# Mutating a minibinder against RecX

The target is the regulatory protein RecX from Leyella lascolaii, or possibly one domain of it. The site is mostly helical, with adjoining loops, and mixes lysines and arginines with hydrophobic side chains.

Target sequence: MAQLKNMTEEQALRRLAAMCSKAEHSSGEVDAKMRSWQMDDGARTRVAERLRSAGYVDDARFCRSFVHDKMEFDKWGRRKIETALYRKGVSRDIYAPVLDSISDSEYAEALRPMLEAKRRNTKARSDYELNAKLIKYALSRGYGMNIIRMCLDTDACPDTDGSDEDFF

Starting minibinder: ESIEDLGLSVEELIDIAYFIIIKAYDAEEDGDEDGEGLDAKDPRVVKIIRELIRALRKYPSKDARVLVKALAELL

The two are predicted to dock like this:
């Protein structure tokens, strides 16, 4: 019991500082780690402030790094990036300006090669069926229809001319 | 408790649809993720998807219709 209580704020700070030195982490990720160590609210708050004041944790810096990595290497669309940032405890006040600085054309440039590769590896009986599969794929990667239309001809988008049987 | 009872705007319904689609496919297709997909077999999730489909069908938008198709494929 006494040894477990000696996993203290100083021990937590040292371990979290080491973790943050190896890769960027959000304040939400750091808090989740401290919760897994069963630290109380006061202790978590004090350690988080020490990490922040020492520069180990900076949610704006984390956000810029995260957005860059996810767009460049994982080719995530905006909606998927937003979902992940929210879950990592990055506030909208921090991530909205970062994501708003990225143009629709930048997302389209990331998506277009993905759709070309997916097209080559997708069997479909018609252009309509092919485009429906490509749209589903892009939606799953976090791209909205505005970006998807930029990468596909607007005439190629599935339309809703009254055939409801495809929905059931 | 129903989605239709919440008085959500079409924009909010669309945002929820994107969220569900993204999280459902995290569990099925993406092998290098945050690792927390949405279980589309969970009866609570199925109920939400069906209600969302019904709510979105009230809007004659091409975007809403595409999302309805994607949601229906999860069922």
């Amino acid at each position: 019991m006494a040894q477990l209580k000696n996993m203290t704020e100083e021990q937590a700070l040292r371990r979290l500082a080491a973790m943050c030195s190896k890769a960027e982490h959000s304040s939400g990720e750091v808090d989740a780690k401290m919760r897994s160590w069963q630290m109380d609210d006061g202790a978590r708050t004090r350690v988080a402030e020490r990490l922040r004041s020492a520069g180990y944790v900076d949610d704006a810096r984390f956000c810029r790094s995260f957005v860059h990595d996810k767009m460049e290497f994982d080719k995530w669309g905006r909606r998927k990036i937003e979902t992940a940032l929210y879950r990592k405890g990055v506030s909208r006040d921090i991530y909205a300006p970062v994501l708003d600085s990225i143009s629709d054309s930048e997302y389209a440039e990331a998506l277009r090669p993905m759709l070309e590769a997916k097209r080559r590896n997708t069997k479909a009986r018609s252009d309509y069926e092919l485009n429906a599969k490509l749209i589903k794929y892009a939606l799953s990667r976090g791209y909205g229809m505005n970006i998807i239309r930029m990468c596909l001809d607007t005439d190629a988008c599935p339309d809703t001319d009254g055939s409801d049987e495809d929905f059931f | 408790e129903s989605i239709e009872d919440l008085g959500l705007s079409v924009e909010e319904l669309i945002d929820i649809a994107y969220f569900i689609i993204i999280k459902a496919y995290d569990a099925e297709e993406d092998g290098d993720e945050d690792g927390e997909g949405l279980d589309a077999k969970d009866p609570r999730v199925v109920k939400i998807i069906r209600e969302l489909i019904r709510a979105l069908r009230k809007y004659p938008s091409k975007d809403a219709r595409v999302l309805v198709k994607a949601l229906a494929e999860l069922l």

The binder has 75 residues, so higher numbers always belong to the target, and lower ones are the binder's unless stated otherwise. Initially, its helix 1 lies against target residues including R79, K80, T83 and L139, while helix 3 reaches K136, M145 and R149. All structures and outcomes here are computed, not measured by experiment. Each step mutates the current lead, the best design so far, and only mutations that improve on it are carried forward.

1. For Y18L/E73Q, predicted binding to the target is lower. In helix 1, Y18 rests against target R79, L139 and G144 and hydrogen-bonds to the M145 backbone, while E73 in helix 3 forms a salt bridge with K136. Leucine lacks the hydroxyl and glutamine lacks the charge. Either loss could matter, but the model cannot place this variant reliably.

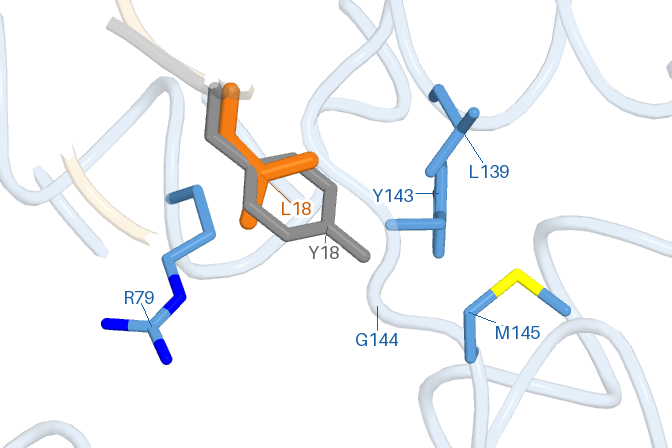
Y18L near target R79, L139 and M145, with the old side chain gray, the new one orange and target residues blue. In every panel, a dashed line is a polar contact in that particular model; the discussion ignores those that don't recur across predictions.

2. Introduce D63I/K69M and what you get is a large decline in predicted binding. In helix 3, D63 touches target M145 and pairs with R149, and K69 hydrogen-bonds to Y128. Hydrophobic replacements can make neither polar interaction, which may be why no dependable binding arrangement emerges.

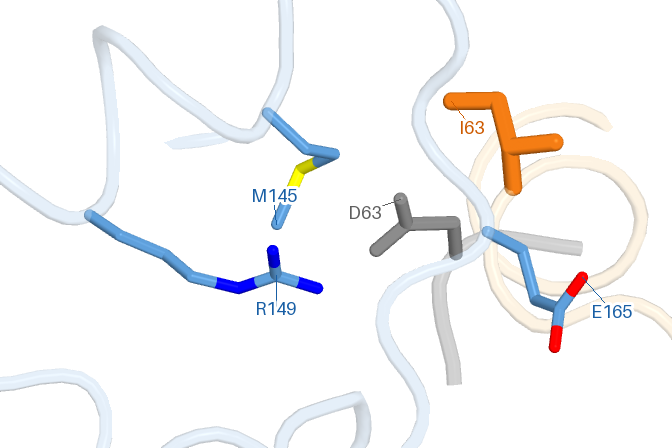
D63I with target M145, R149 and E165.

3. From what the model says, E36V/L67D likely diminishes binding greatly. The loop residue E36 only grazes target R87, whereas L67 in helix 3 sits against L139. Pressing a carboxylate against a leucine is generally costly, so L67D is the natural suspect, though the mutations come together and the variant's placement is uncertain.

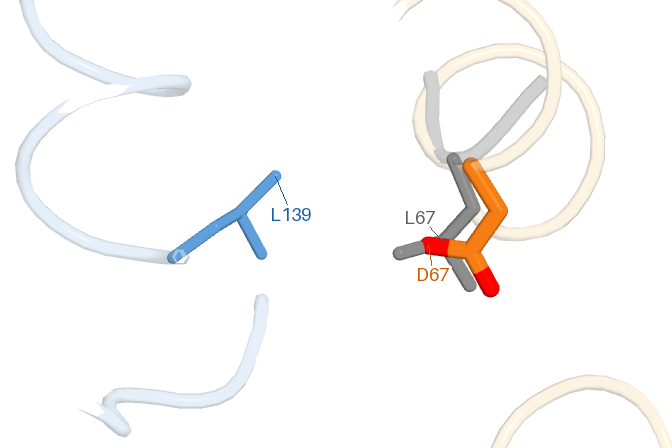
L67D beside target L139, with the variant overlaid on the earlier design's pose.

4. With L74F in place, predicted binding is stronger than for the current lead. L74 in helix 3 has no lasting target contact, but the larger phenylalanine reaches K136, plausibly lying along its hydrocarbon stem. The binder also shifts: I21 and I22 gain contact with S140, and Y25 moves from K136 to Y137. The benefit may therefore be spread over both helices. L74F is kept.

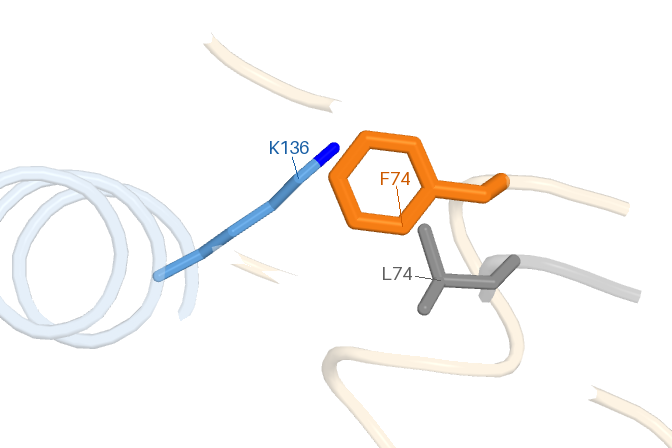
L74F beside target K136.

5. Per the model, K23Q/Y25L probably lowers affinity sharply. In helix 1, K23 sits near the like charge of target R87, and Y25 lies against Y137, S140 and R141. Removing a repulsion ought to be harmless, which points toward a poor fit for leucine at 25, but there is no trustworthy pose to confirm this.

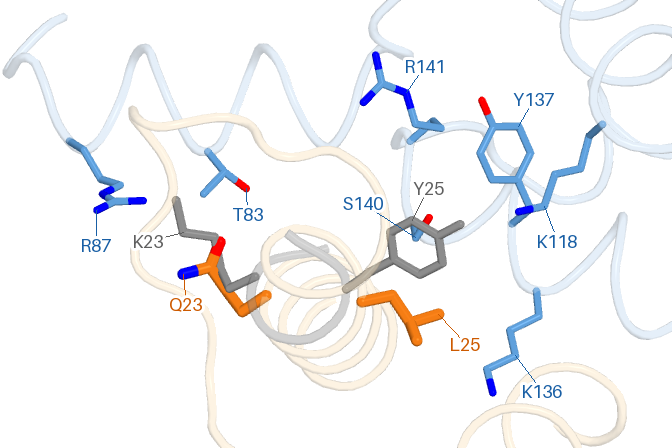
K23Q/Y25L with target residues including R87, Y137, S140 and R141.

6. For P60R/E73Y, modelled binding is lower. Loop position 60 makes no stable target contact before or after. Y73 touches target K136 as the glutamate does, but F74 loses its hold on that lysine and I21 leaves L139. The tyrosine may compete with F74, and new contacts from V66 to F167 and K69 to F168 apparently do not compensate.

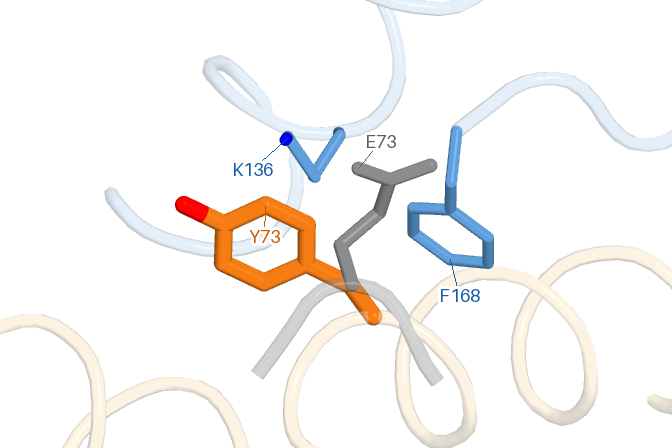
E73Y with target K136 and F168.

7. Introduce Y25I and the result is a steep decline in predicted binding, with no reliable pose. This time a single mutation is responsible. Isoleucine branches close to the backbone and may sit awkwardly where the flat tyrosine ring meets target Y137, S140 and R141. A poor substitute does not, however, prove that the original residue is essential.

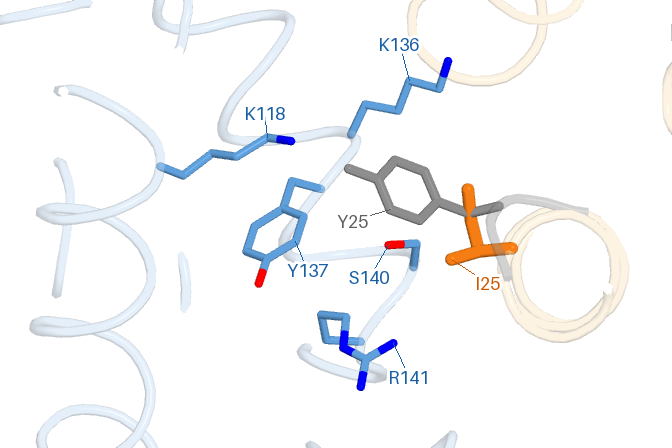
Y25I with target K118, K136, Y137, S140 and R141.

8. According to the model, D26R/E73V likely diminishes binding a great deal. D26 in helix 1 forms salt bridges with target K80 and R141, so arginine would put a positive charge between positive neighbors. Valine also shortens the side chain that meets K136. Charge reversal seems the likelier cause, although it is not tested alone and the complex is too uncertain to inspect.

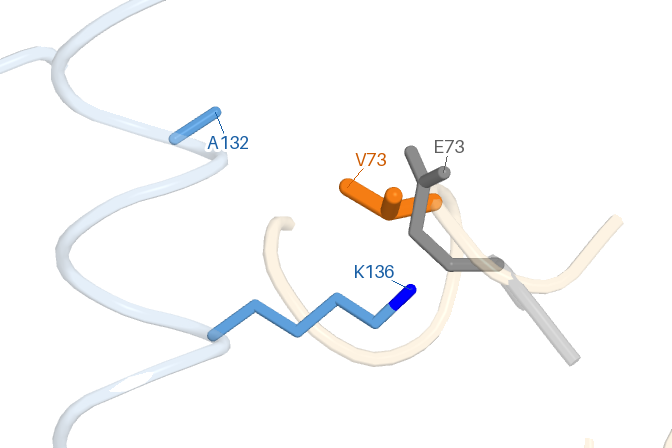
E73V with target A132 and K136.

9. With F19Y in place, computed binding is about the same as for the current lead. Either ring rests on target T83 from helix 1, and the added hydroxyl finds no evident partner. A new contact between binder K62 and target F168 brings no clear benefit, so F19 stays.

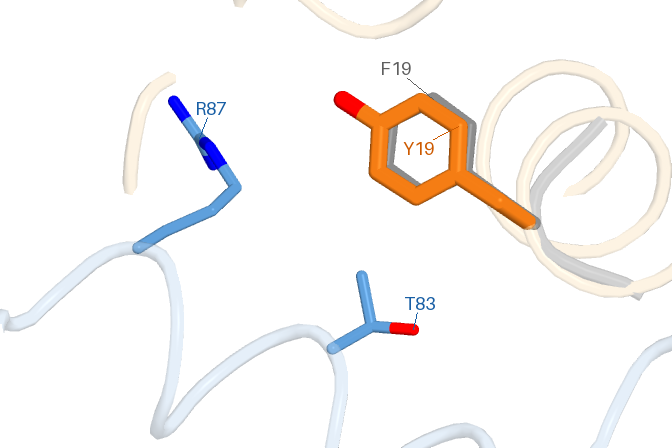
F19Y with target T83 and R87.

10. Per the model, E29Y/L67A probably lowers affinity substantially. E29 in helix 1 has no consistent partner on the target, while alanine at 67 removes most of the side chain that meets L139. The variant cannot be placed with confidence. Together with step 3, this suggests that position 67 needs hydrophobic bulk, though neither step isolates it.

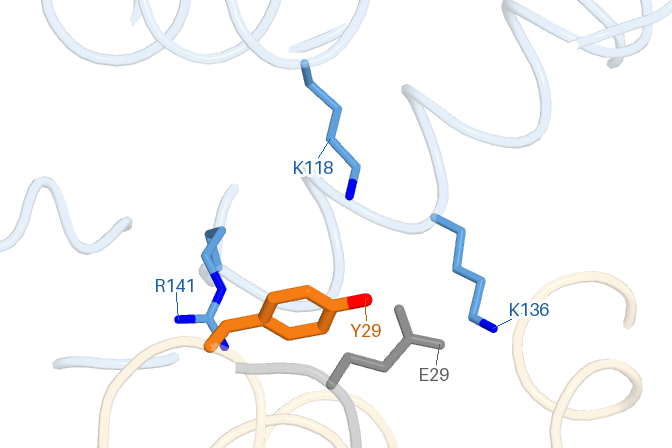
E29Y overlaid on the earlier design's pose, with target K118, K136 and R141.

11. For Y25A/D34F, predicted binding is steady. A25 only brushes target S140, and F34 in the loop finds no regular contact where D34 grazes W76. The binder shifts, V66 gains F167, and D26 loses its bridge to R141. The contacts do not explain why losing the ring costs so little, but a small residue may allow a resettling that leucine and isoleucine do not. Neither mutation is kept.

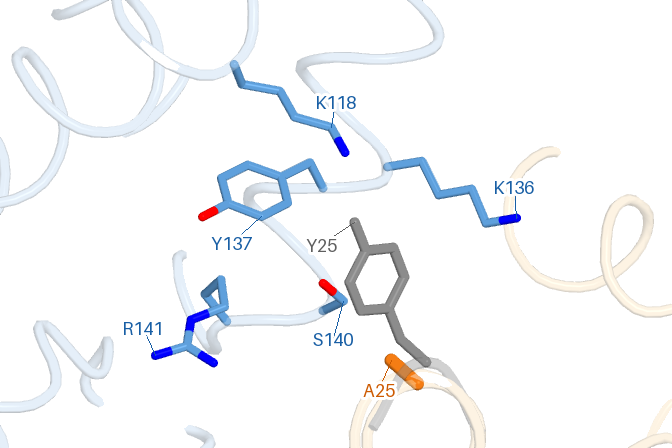
Y25A with target K118, K136, Y137, S140 and R141.

12. Introduce K23G/F74I and you get a decline in expected binding. Glycine removes the charge near target R87 but tends to destabilize helices, and I74 does not maintain the contact with K136. Y25 moves from Y137 back to K136, D26 loses R141, and E36 loses R87. This looks partly like step 4 undone, although the glycine may contribute.

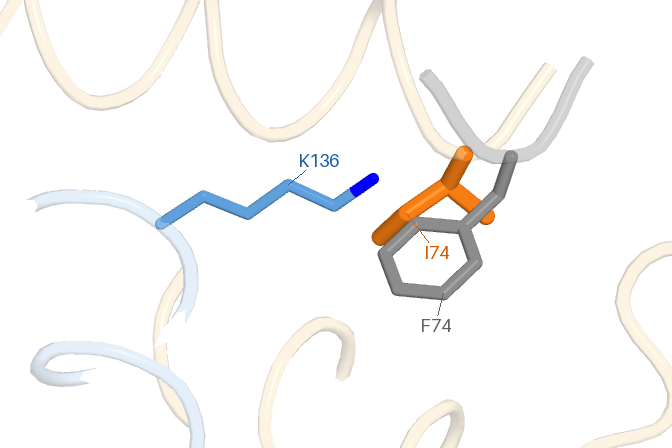
F74I beside target K136.

13. From what the model says, G31E/K69R likely enhances binding. E31 forms a salt bridge with target R141 from a loop position that previously had no fixed partner. R69 keeps the hydrogen bond to Y128 and adds contact with F167, whose ring suits arginine's flat charged group. Y18 loses G144, evidently at a tolerable cost. Either mutation could supply the gain, and both join L74F in the current lead.

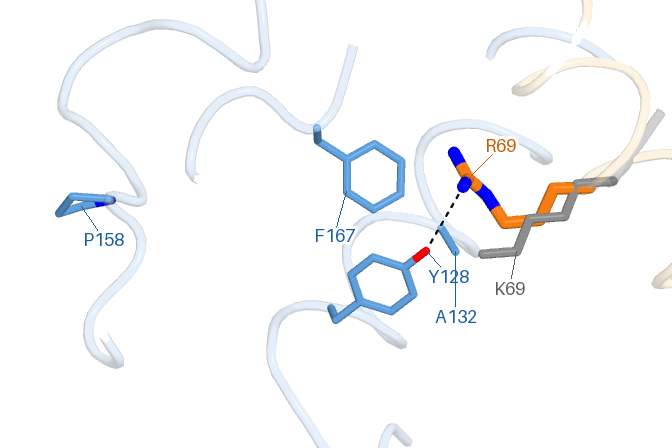
K69R with target Y128, A132, P158 and F167.

14. With E36R/F74I in place, predicted binding is much weaker than for the current lead. E36 by now forms a salt bridge with target R87, which the like-charged R36 hardly touches, and I74 again lets go of K136. As the binder shifts, Y25 loses Y137 and R141, and D26 loses R141, despite gains by Y18 and I22. Both mutations plausibly do harm.

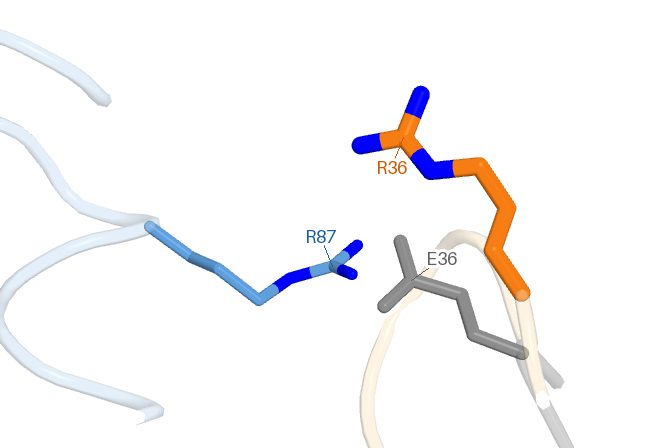
E36R beside target R87.

15. Per the model, Y18L/E28F probably lowers affinity. L18 still meets target R79 and L139 and adds F168, but it cannot make the tyrosine's hydrogen bond, now to the Y143 backbone. Further along helix 1, E28 skims K136 and F28 finds no stable partner. The binder shifts and L67 loses L139. As in step 1, the missing hydroxyl is a possible cause.

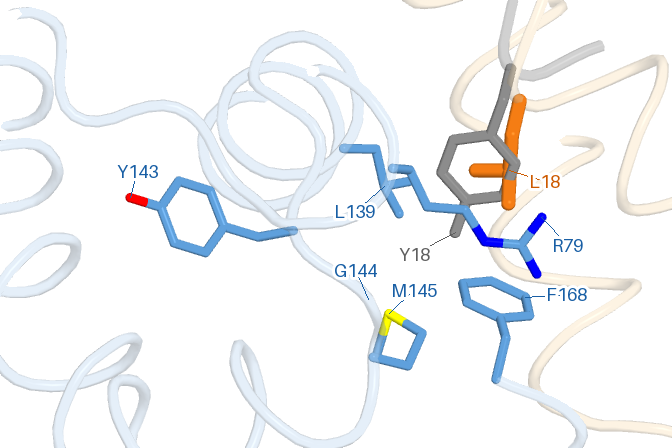
Y18L with target residues including R79, L139, Y143 and F168.

16. For D34F alone, computed binding is lower. Unlike D34, the phenylalanine nestles among target W76, K80, T83, A84 and R87, with a backbone hydrogen bond to R87. Elsewhere D30 gains a bridge to K80, but Y25 and E31 both lose R141. The loop may be trading away a more valuable interaction, since the E31 bridge is not there to lose in step 11. More contact need not mean better predicted binding.

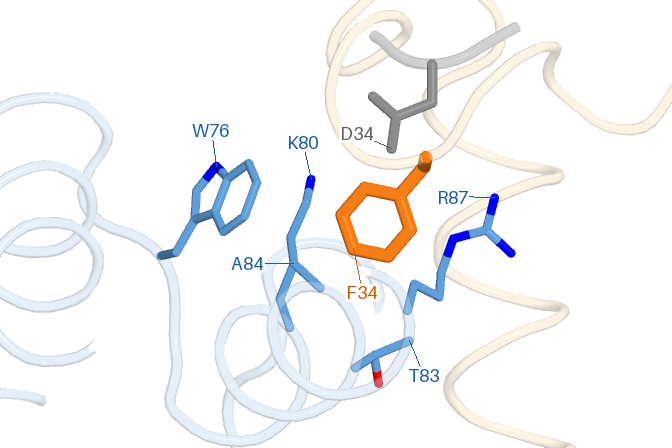
D34F with target W76, K80, T83, A84 and R87.

17. Introduce V66I/E73D and what you get is an improvement in predicted binding. In helix 3, the slightly larger I66 keeps valine's contact with target M145 and also reaches F168. D73 retains both the packing and the salt bridge with K136, using a shorter, less flexible side chain. Fuller packing or a more ordered charge pair could explain the gain, and both mutations are kept.

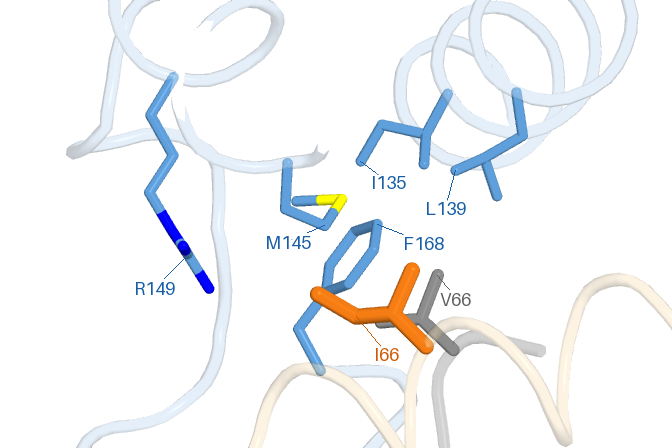
V66I with target I135, L139, M145, R149 and F168.

The best design overall is G31E/V66I/K69R/E73D/L74F. It is predicted to bind far better than the start, and its interface is modelled with confidence.

Final sequence: ESIEDLGLSVEELIDIAYFIIIKAYDAEEDEDEDGEGLDAKDPRVVKIIRELIRALRKYPSKDARILVRALADFL

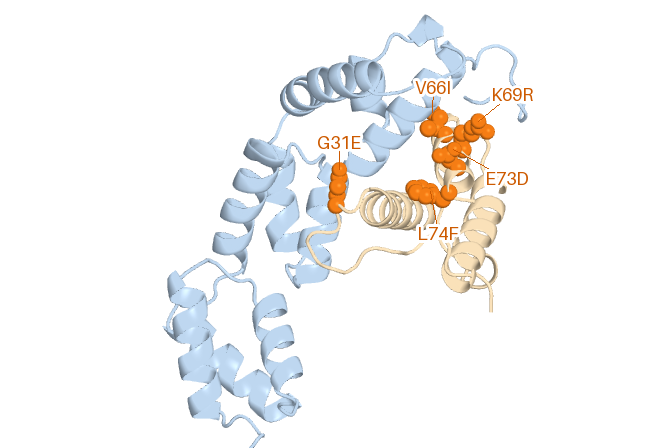
The final complex, with the target pale blue, the binder pale orange and side chains that differ from the start as orange spheres.

The predictions favor a binder that answers this basic site with acidic side chains: D15 for target R79, D26 for K80 and R141, E31 for R141, E36 for R87, D63 for R149 and D73 for K136. Among these charges they favor close hydrophobic packing, with F19 on T83, I21 and L67 on L139, I22 on R79 and K80, and I66 on M145 and F168. An aromatic ring at 74 against K136 is the one gain traced to a single mutation. A hydrogen-bonding tyrosine at 18 and an arginine at 69 also appear to suit the site.

The predictions argue against isoleucine, and probably leucine, at 25, although alanine is tolerated alongside D34F. They also disfavor phenylalanine at 34 once E31 pairs with R141. On the less direct evidence of paired mutations, avoid reversing the charge at 26 or 36, making 63 and 69 hydrophobic, shrinking or charging 67, and giving up the ring at 74.